A cysteine, set in a loop between a leucine and a glycine, was the most distinctive residue of the site on bacterial desulfoferrodoxin addressed by this 94-residue helical minibinder. All the structures and effects described here were computed, with each design assessed at its predicted interface, and none was measured.

The target sequence was: MTKAVEFYKCSLCGNVVEKIINGGGELVCCGQAMNLLKANSSDGAGEKHVPAVEVNGNVVSVKVGSVEHPMTEEHHIAFVVLVTEKTVQRVDLPHTGKPEAVFTLADDDKAVAAYEYCNLHGLWVAEI

The starting binder was: GLIEEFLEKLKEKLEPYSNDPKVREFIEKMFKKLKKYMERVQKSDDPEEIQEIIREFGEEAKEIFEEYKPDDEDILQIILHKFVRAFMRFVRNR

The cysteine was the target's C13. Helix 4 of the binder lay along it, with H81 against target residues S11 to G14, V84 against L12 and C13, and R85 hydrogen-bonded to the C13 backbone. Elsewhere, the binder's Q77 hydrogen-bonded to K9, I54 and M88 rested on C30, Y17 and I78 met E74, and D74 and I78 met L120. Each step mutated the template, meaning the best design so far, and was compared with it.

In the first step, the variant with K62→S and L80→Y was predicted to lose much of its affinity. The binder's K62, in helix 3, had grazed the target's L12 and Q32, and L80, in helix 4, had grazed S11 and L12. Afterwards no reliable pose emerged. A tyrosine may have been too bulky beside this loop, although the shortened side chain at 62 could also have contributed.

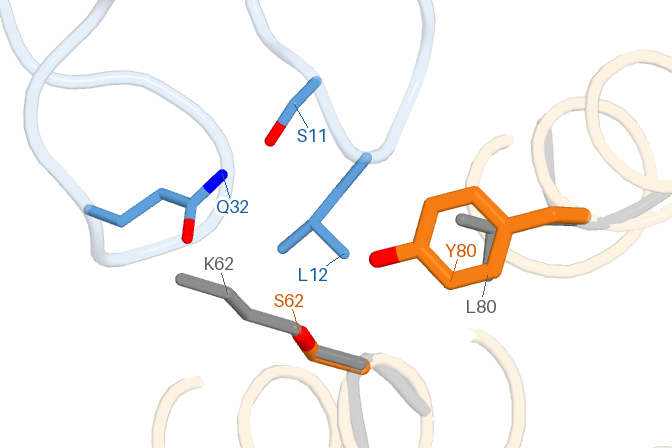
L80→Y and K62→S near target S11, L12 and Q32, with the variant laid onto the earlier pose, old side chains gray, new ones orange and target residues blue. Only one of the repeated predictions is pictured each time, with dashes for its possible hydrogen bonds; the text counts only contacts that most of the models share.

Next came D71→V and H81→N, both in helix 4, and predicted affinity worsened. Position 71 made no lasting contact in either form. H81 had hydrogen-bonded to the target's S11 backbone and lain against L12, C13 and G14, whereas asparagine only brushed L120. The binder shifted, gaining hydrogen bonds to the target's G31 and H121 but losing those to K9 and C13, and its own E73 came near the target's like-charged D43. Asparagine can hydrogen-bond, but probably could not replace the ring's broad surface.

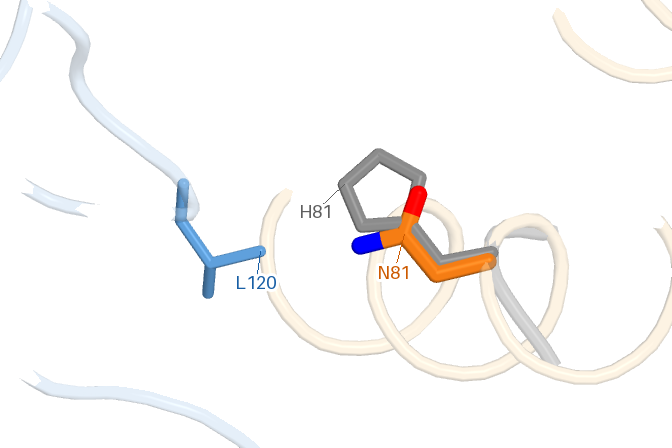
H81→N and target L120, with the old binder laid onto the new pose.

Set against the template, the variant with K13→R and P16→K showed superior predicted binding. Both positions lay in helix 1, and 13 stayed clear of the target. P16 had made no stable contact either, but lysine formed salt bridges with the target's E73 and E74. A long, positive side chain suited this acidic pair and was the likelier source of the gain. Both mutations were carried forward.

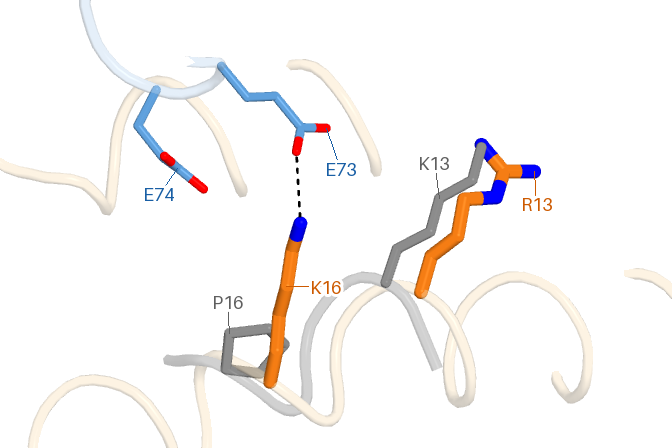
P16→K and K13→R, shown with target E73 and E74.

With M30→Q and I79→V, the complex was expected to form far less readily. Neither position, in helices 2 and 4, held the target before or after. Yet the pose moved, and the binder's Q77 and H81 lost their hydrogen bonds to K9 and S11. Making one hydrophobic residue polar and another smaller may have disturbed the packing between the binder's helices.

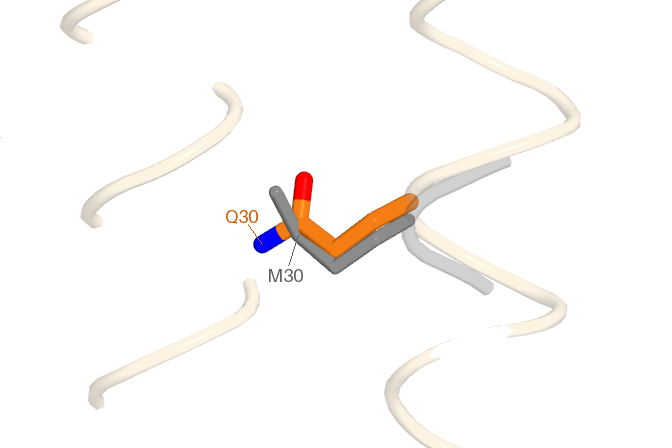
M30→Q in the binder, with no target residue near enough to be drawn.

Between the template and a variant with V84→H and M88→I, the better predicted binder was the template, by far. In helix 4, V84 had nestled against the target's L12, C13 and C30, and M88 against C30. The variant could not be placed with confidence. A larger, polar ring at 84 plausibly crowded this nonpolar patch, though the two mutations were not separated.

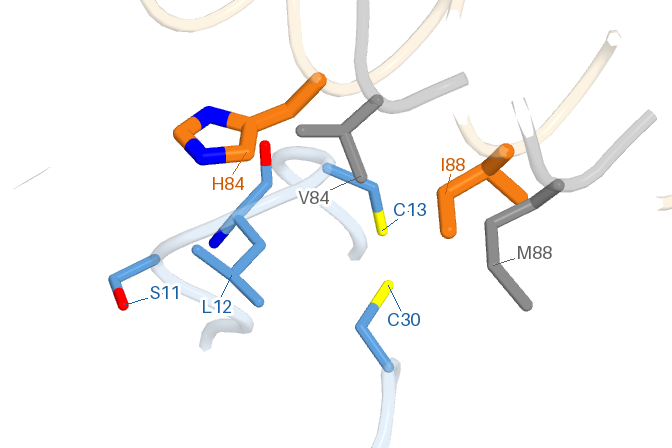
V84→H and M88→I beside target S11, L12, C13 and C30.

The variant with K33→I and Q77→L was predicted to lose affinity. Position 33, in helix 2, stayed out of contact. Q77 had hydrogen-bonded to the target's K9, which leucine cannot do, and the new side chain merely skimmed S11. The binder's H81 also switched its backbone partner from S11 to L12. Losing a polar partner for K9 was the simplest explanation.

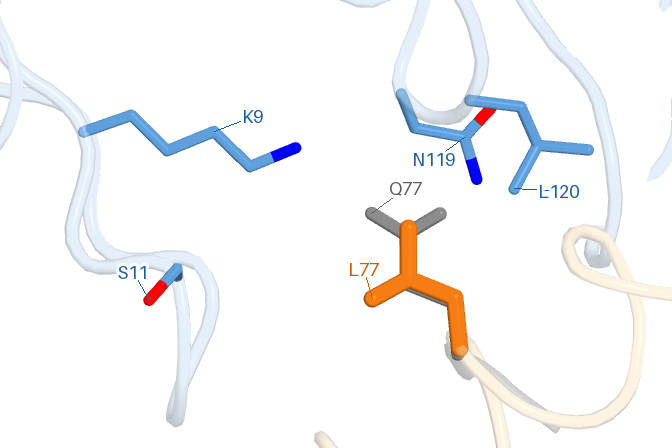
Q77→L among target K9, S11, N119 and L120.

Another step paired K32→R with H81→N, and predicted affinity worsened sharply. Position 32, in helix 2, never engaged the target, while N81 again left the C13 loop for a faint touch on L120. The displaced binder found hydrogen bonds to the target's G31 and H121 and a salt bridge from its K82 to E74. These apparently did not repay the loss of the histidine's contacts and of the links from K16 to E73, Q77 to K9 and L80 to L12.

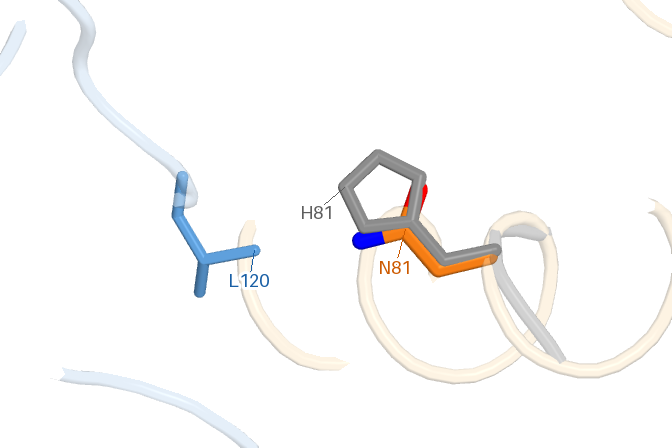
H81→N shown with target L120, the old binder overlaid on the new pose.

Compared with the template, the variant with V23→A and M88→I showed inferior predicted binding. The binder's M88 had reached the target's C30, but the shorter, branched isoleucine made no lasting contact. Position 23, in helix 2, was off the interface, though alanine there could have loosened the binder's own packing. Either mutation might have been responsible.

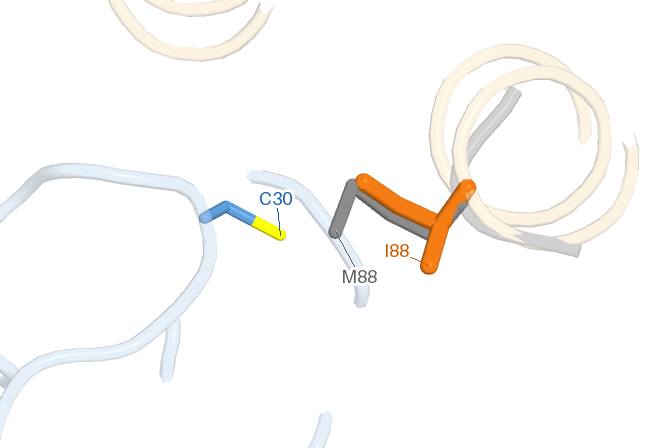
M88→I and target C30.

With H81→N and R92→N, the complex was expected to form much less readily. Position 92, near the end of helix 4, had no stable target contact in either form. Replacing the histidine once more surrendered the hold on the target's S11 to G14 and moved the binder. Its D74 and Q77 gained contacts with H121 and L120, while the links from K16 to E73, Q77 to K9 and L80 to L12 disappeared.

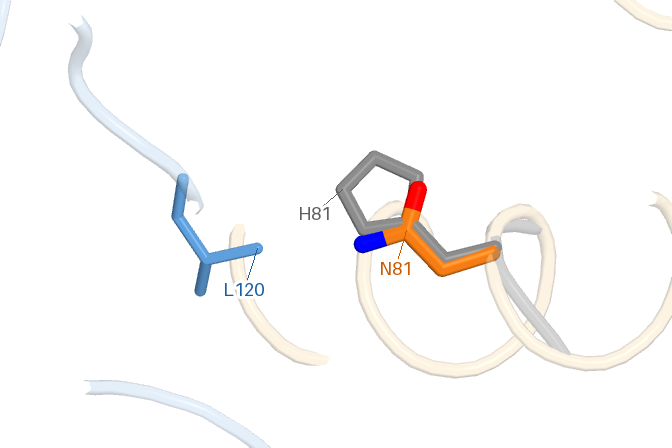
H81→N near target L120, with the old binder placed in the new pose.

Of the template and a variant with K16→N and D72→I, the template was the far better predicted binder. Short, neutral asparagine gave up the salt bridges to the target's E73 and E74, supporting the earlier reading of K16. Position 72 made no steady contact, but a hydrophobic replacement for aspartate near the start of helix 4 may have added to the cost.

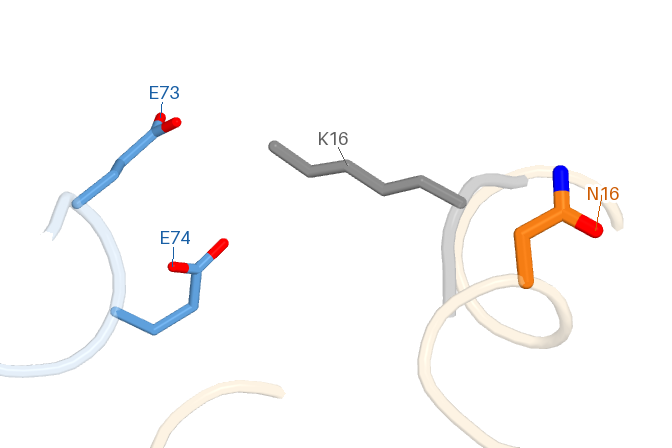
K16→N opposite target E73 and E74.

The variant with G58→A and H81→N was predicted to lose affinity. In helix 3, alanine grazed the target's L12 just as glycine had. N81 lost the loop, and the shifted binder gained contacts with H121 and L12 while dropping those from K16 to E73, I54 to C30 and Q77 to K9. The same displacement of residue 81 with different companion mutations strongly suggested that the histidine set the pose.

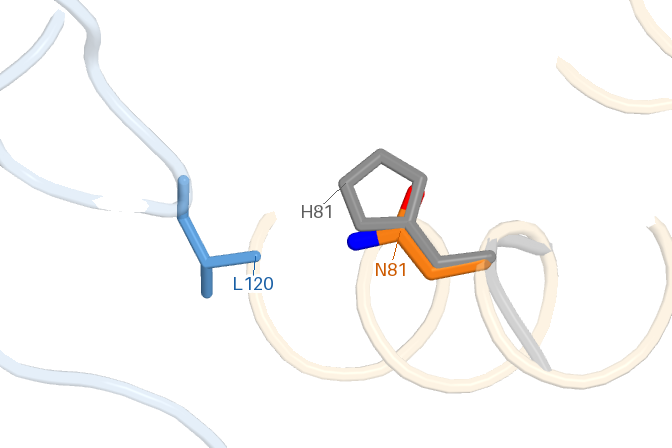
H81→N with target L120, the old binder superposed on the new pose.

Next were the binder mutations I54→H and E73→R, and predicted affinity improved. Histidine in helix 3 rested on the target's C30 as isoleucine had, and M88 now also reached C13. The binder's residue 73 made no stable contact, although reversing its charge may have suited the acidic target surface nearby. The contacts did not settle which mutation helped, and both entered the template.

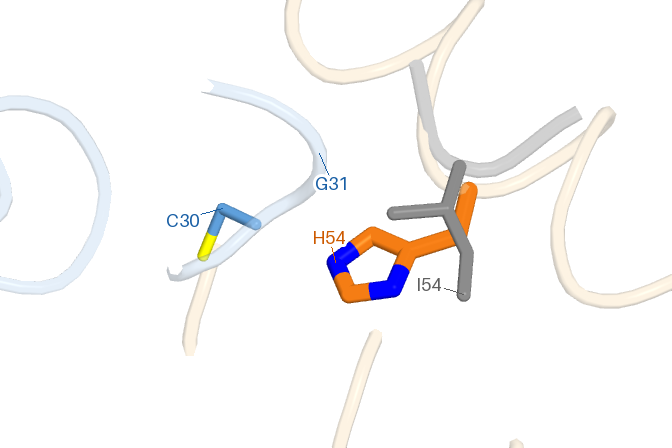
I54→H beside target C30 and G31.

Set against this template, the variant with R55→H and M88→D showed far inferior predicted binding. Either residue at 55, in helix 3, only brushed the target's G31. Aspartate at 88 lost methionine's contacts with C13 and C30, and the binder's H54 and I75 came away from C30 and E74. A short, charged side chain probably suited the cysteine patch poorly.

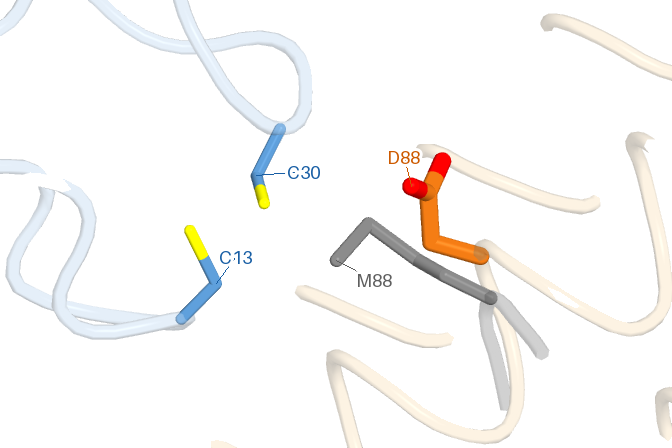
M88→D and target C13 and C30.

With E48→N and M88→I, the complex was expected to form more readily. Position 48, in helix 3, stayed out of contact, and I88 touched the target's C13 and C30 more lightly than methionine had. The binder's R55 settled onto G31, while I75 left E74. These changes did not clearly explain the gain. Since M88→I had also appeared in poorer variants, its effect may have depended on context, or removing the charge at 48 may have helped. Both mutations were kept.

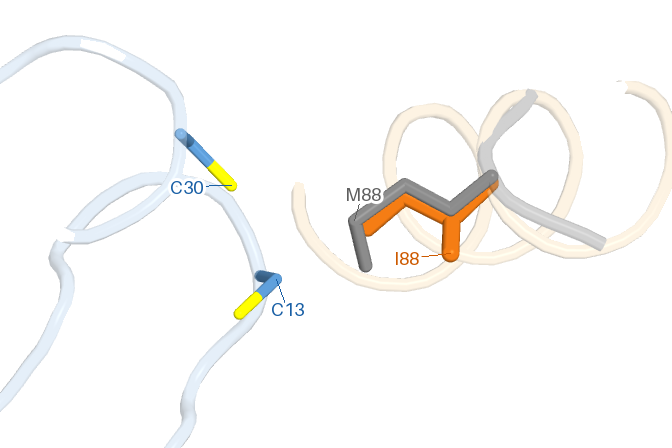
M88→I next to target C13 and C30.

Between the template and a variant with Y17→R and D74→Q, the better predicted binder was the template. In helix 1, Y17 had both lain against and hydrogen-bonded to the target's E74. Arginine formed salt bridges with E73 and E74, but neighbouring K16 lost its own, so the second positive charge seemed only to displace the first. In helix 4, the binder's residue 74 traded contact with L120 for a hydrogen bond to H121.

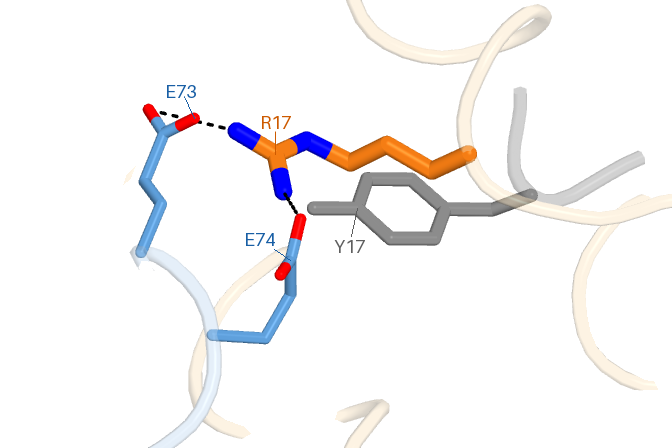
Y17→R facing target E73 and E74.

The variant with G58→Y and I78→H was predicted to lose affinity. Tyrosine covered the target's L12 and C30, but the binder's H54 and R55 lost C30 and G31, as though the ring had wedged helix 3 away. In helix 4, I78 had spanned E74 and L120, whereas histidine lay on E73 and E74, giving up a hydrophobic partner. New contacts from the binder's I75 and K82 to the glutamates evidently did not compensate.

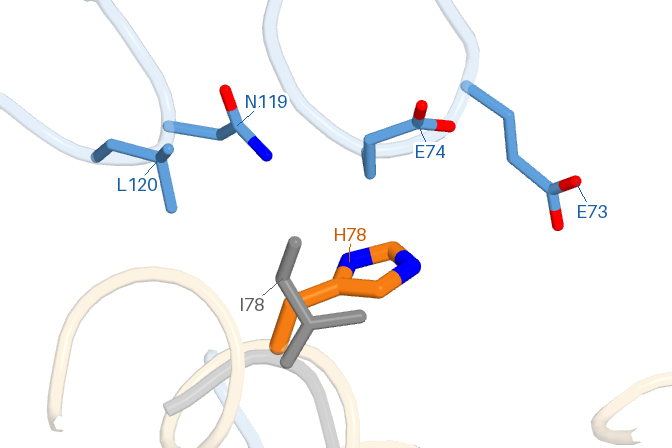
I78→H among target E73, E74, N119 and L120.

Then came G58→F and R85→Y, and predicted affinity worsened greatly. Phenylalanine, like tyrosine, reached the target's L12 and C30 while H54 and R55 lost their contacts. Y85 kept neither arginine's hydrogen bond to the C13 backbone nor its contact with that residue. The binder's I75 gained E74, but H81 no longer rested against S11. Losing arginine's long reach and hydrogen-bond donors plausibly deepened the decline.

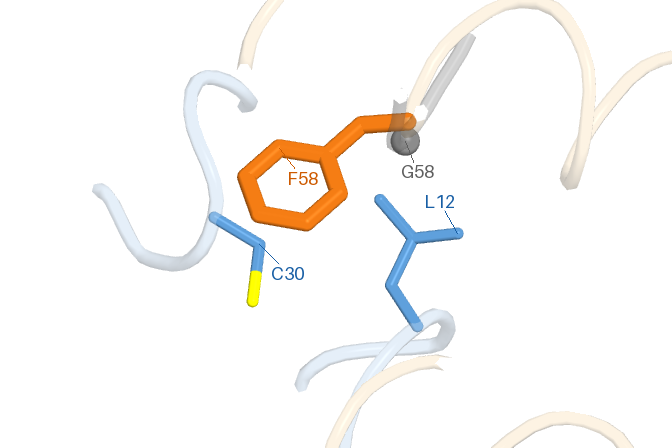
G58→F beside target L12 and C30.

Compared with the template, the variant with H54→I and V84→K showed much inferior predicted binding. I54 only grazed the target's L12 and C30. K84 kept L12 and hydrogen-bonded to the S11 backbone, but lost C13. The pose shifted, bringing the binder's Q77 and I88 into closer contact while breaking the links from K16 to E73, Y17 to E74 and R55 to G31. Isoleucine had served at 54 in earlier templates, so the long, charged lysine was the likelier cause.

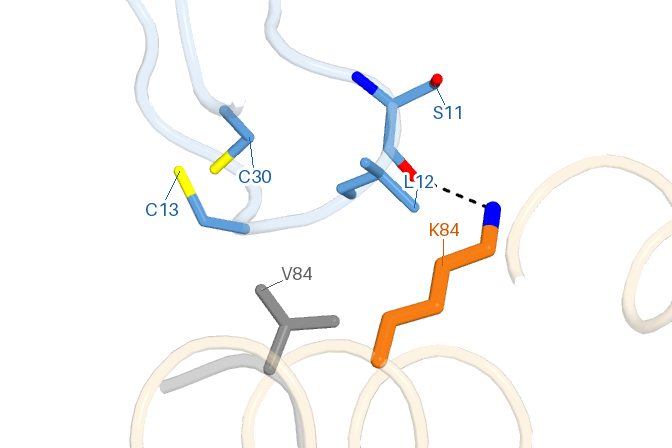
V84→K among target S11, L12, C13 and C30.

The best design overall therefore carried K13→R, P16→K, E48→N, I54→H, E73→R and M88→I. It was predicted to bind far better than the starting binder, with a confidently modelled interface.

Its sequence was: GLIEEFLEKLKERLEKYSNDPKVREFIEKMFKKLKKYMERVQKSDDPNEIQEIHREFGEEAKEIFEEYKPDDRDILQIILHKFVRAFIRFVRNR

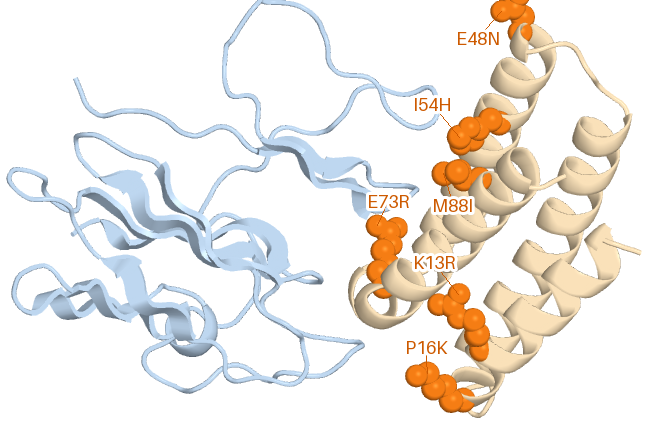
The final complex, with the target pale blue, the binder pale orange and side chains that differ from the start as orange spheres.

For this target, the predictions favored a binder whose helix 4 held the loop around C13. That meant histidine at 81, covering S11 to G14 and hydrogen-bonding to the backbone (at L12 in the final design), compact hydrophobic residues at 80 and 84, and arginine at 85 for the C13 backbone. They also favored glutamine at 77 for the target's K9, isoleucine at 78 near L120, and lysine at 16 with tyrosine at 17 for the acidic E73 and E74. In helix 3, H54 and R55 lay on the target's C30 and G31, with glycine at 58 apparently leaving them room.

Because mutations came in pairs, what to avoid remained an inference. The predictions disfavored asparagine at 81 most consistently, along with aromatic rings at 58 and 80, large polar residues at 84, aspartate at 88, a second positive charge at 17, and changes that weakened the binder's own hydrophobic packing. New contacts were of little value when they displaced those already holding the pose.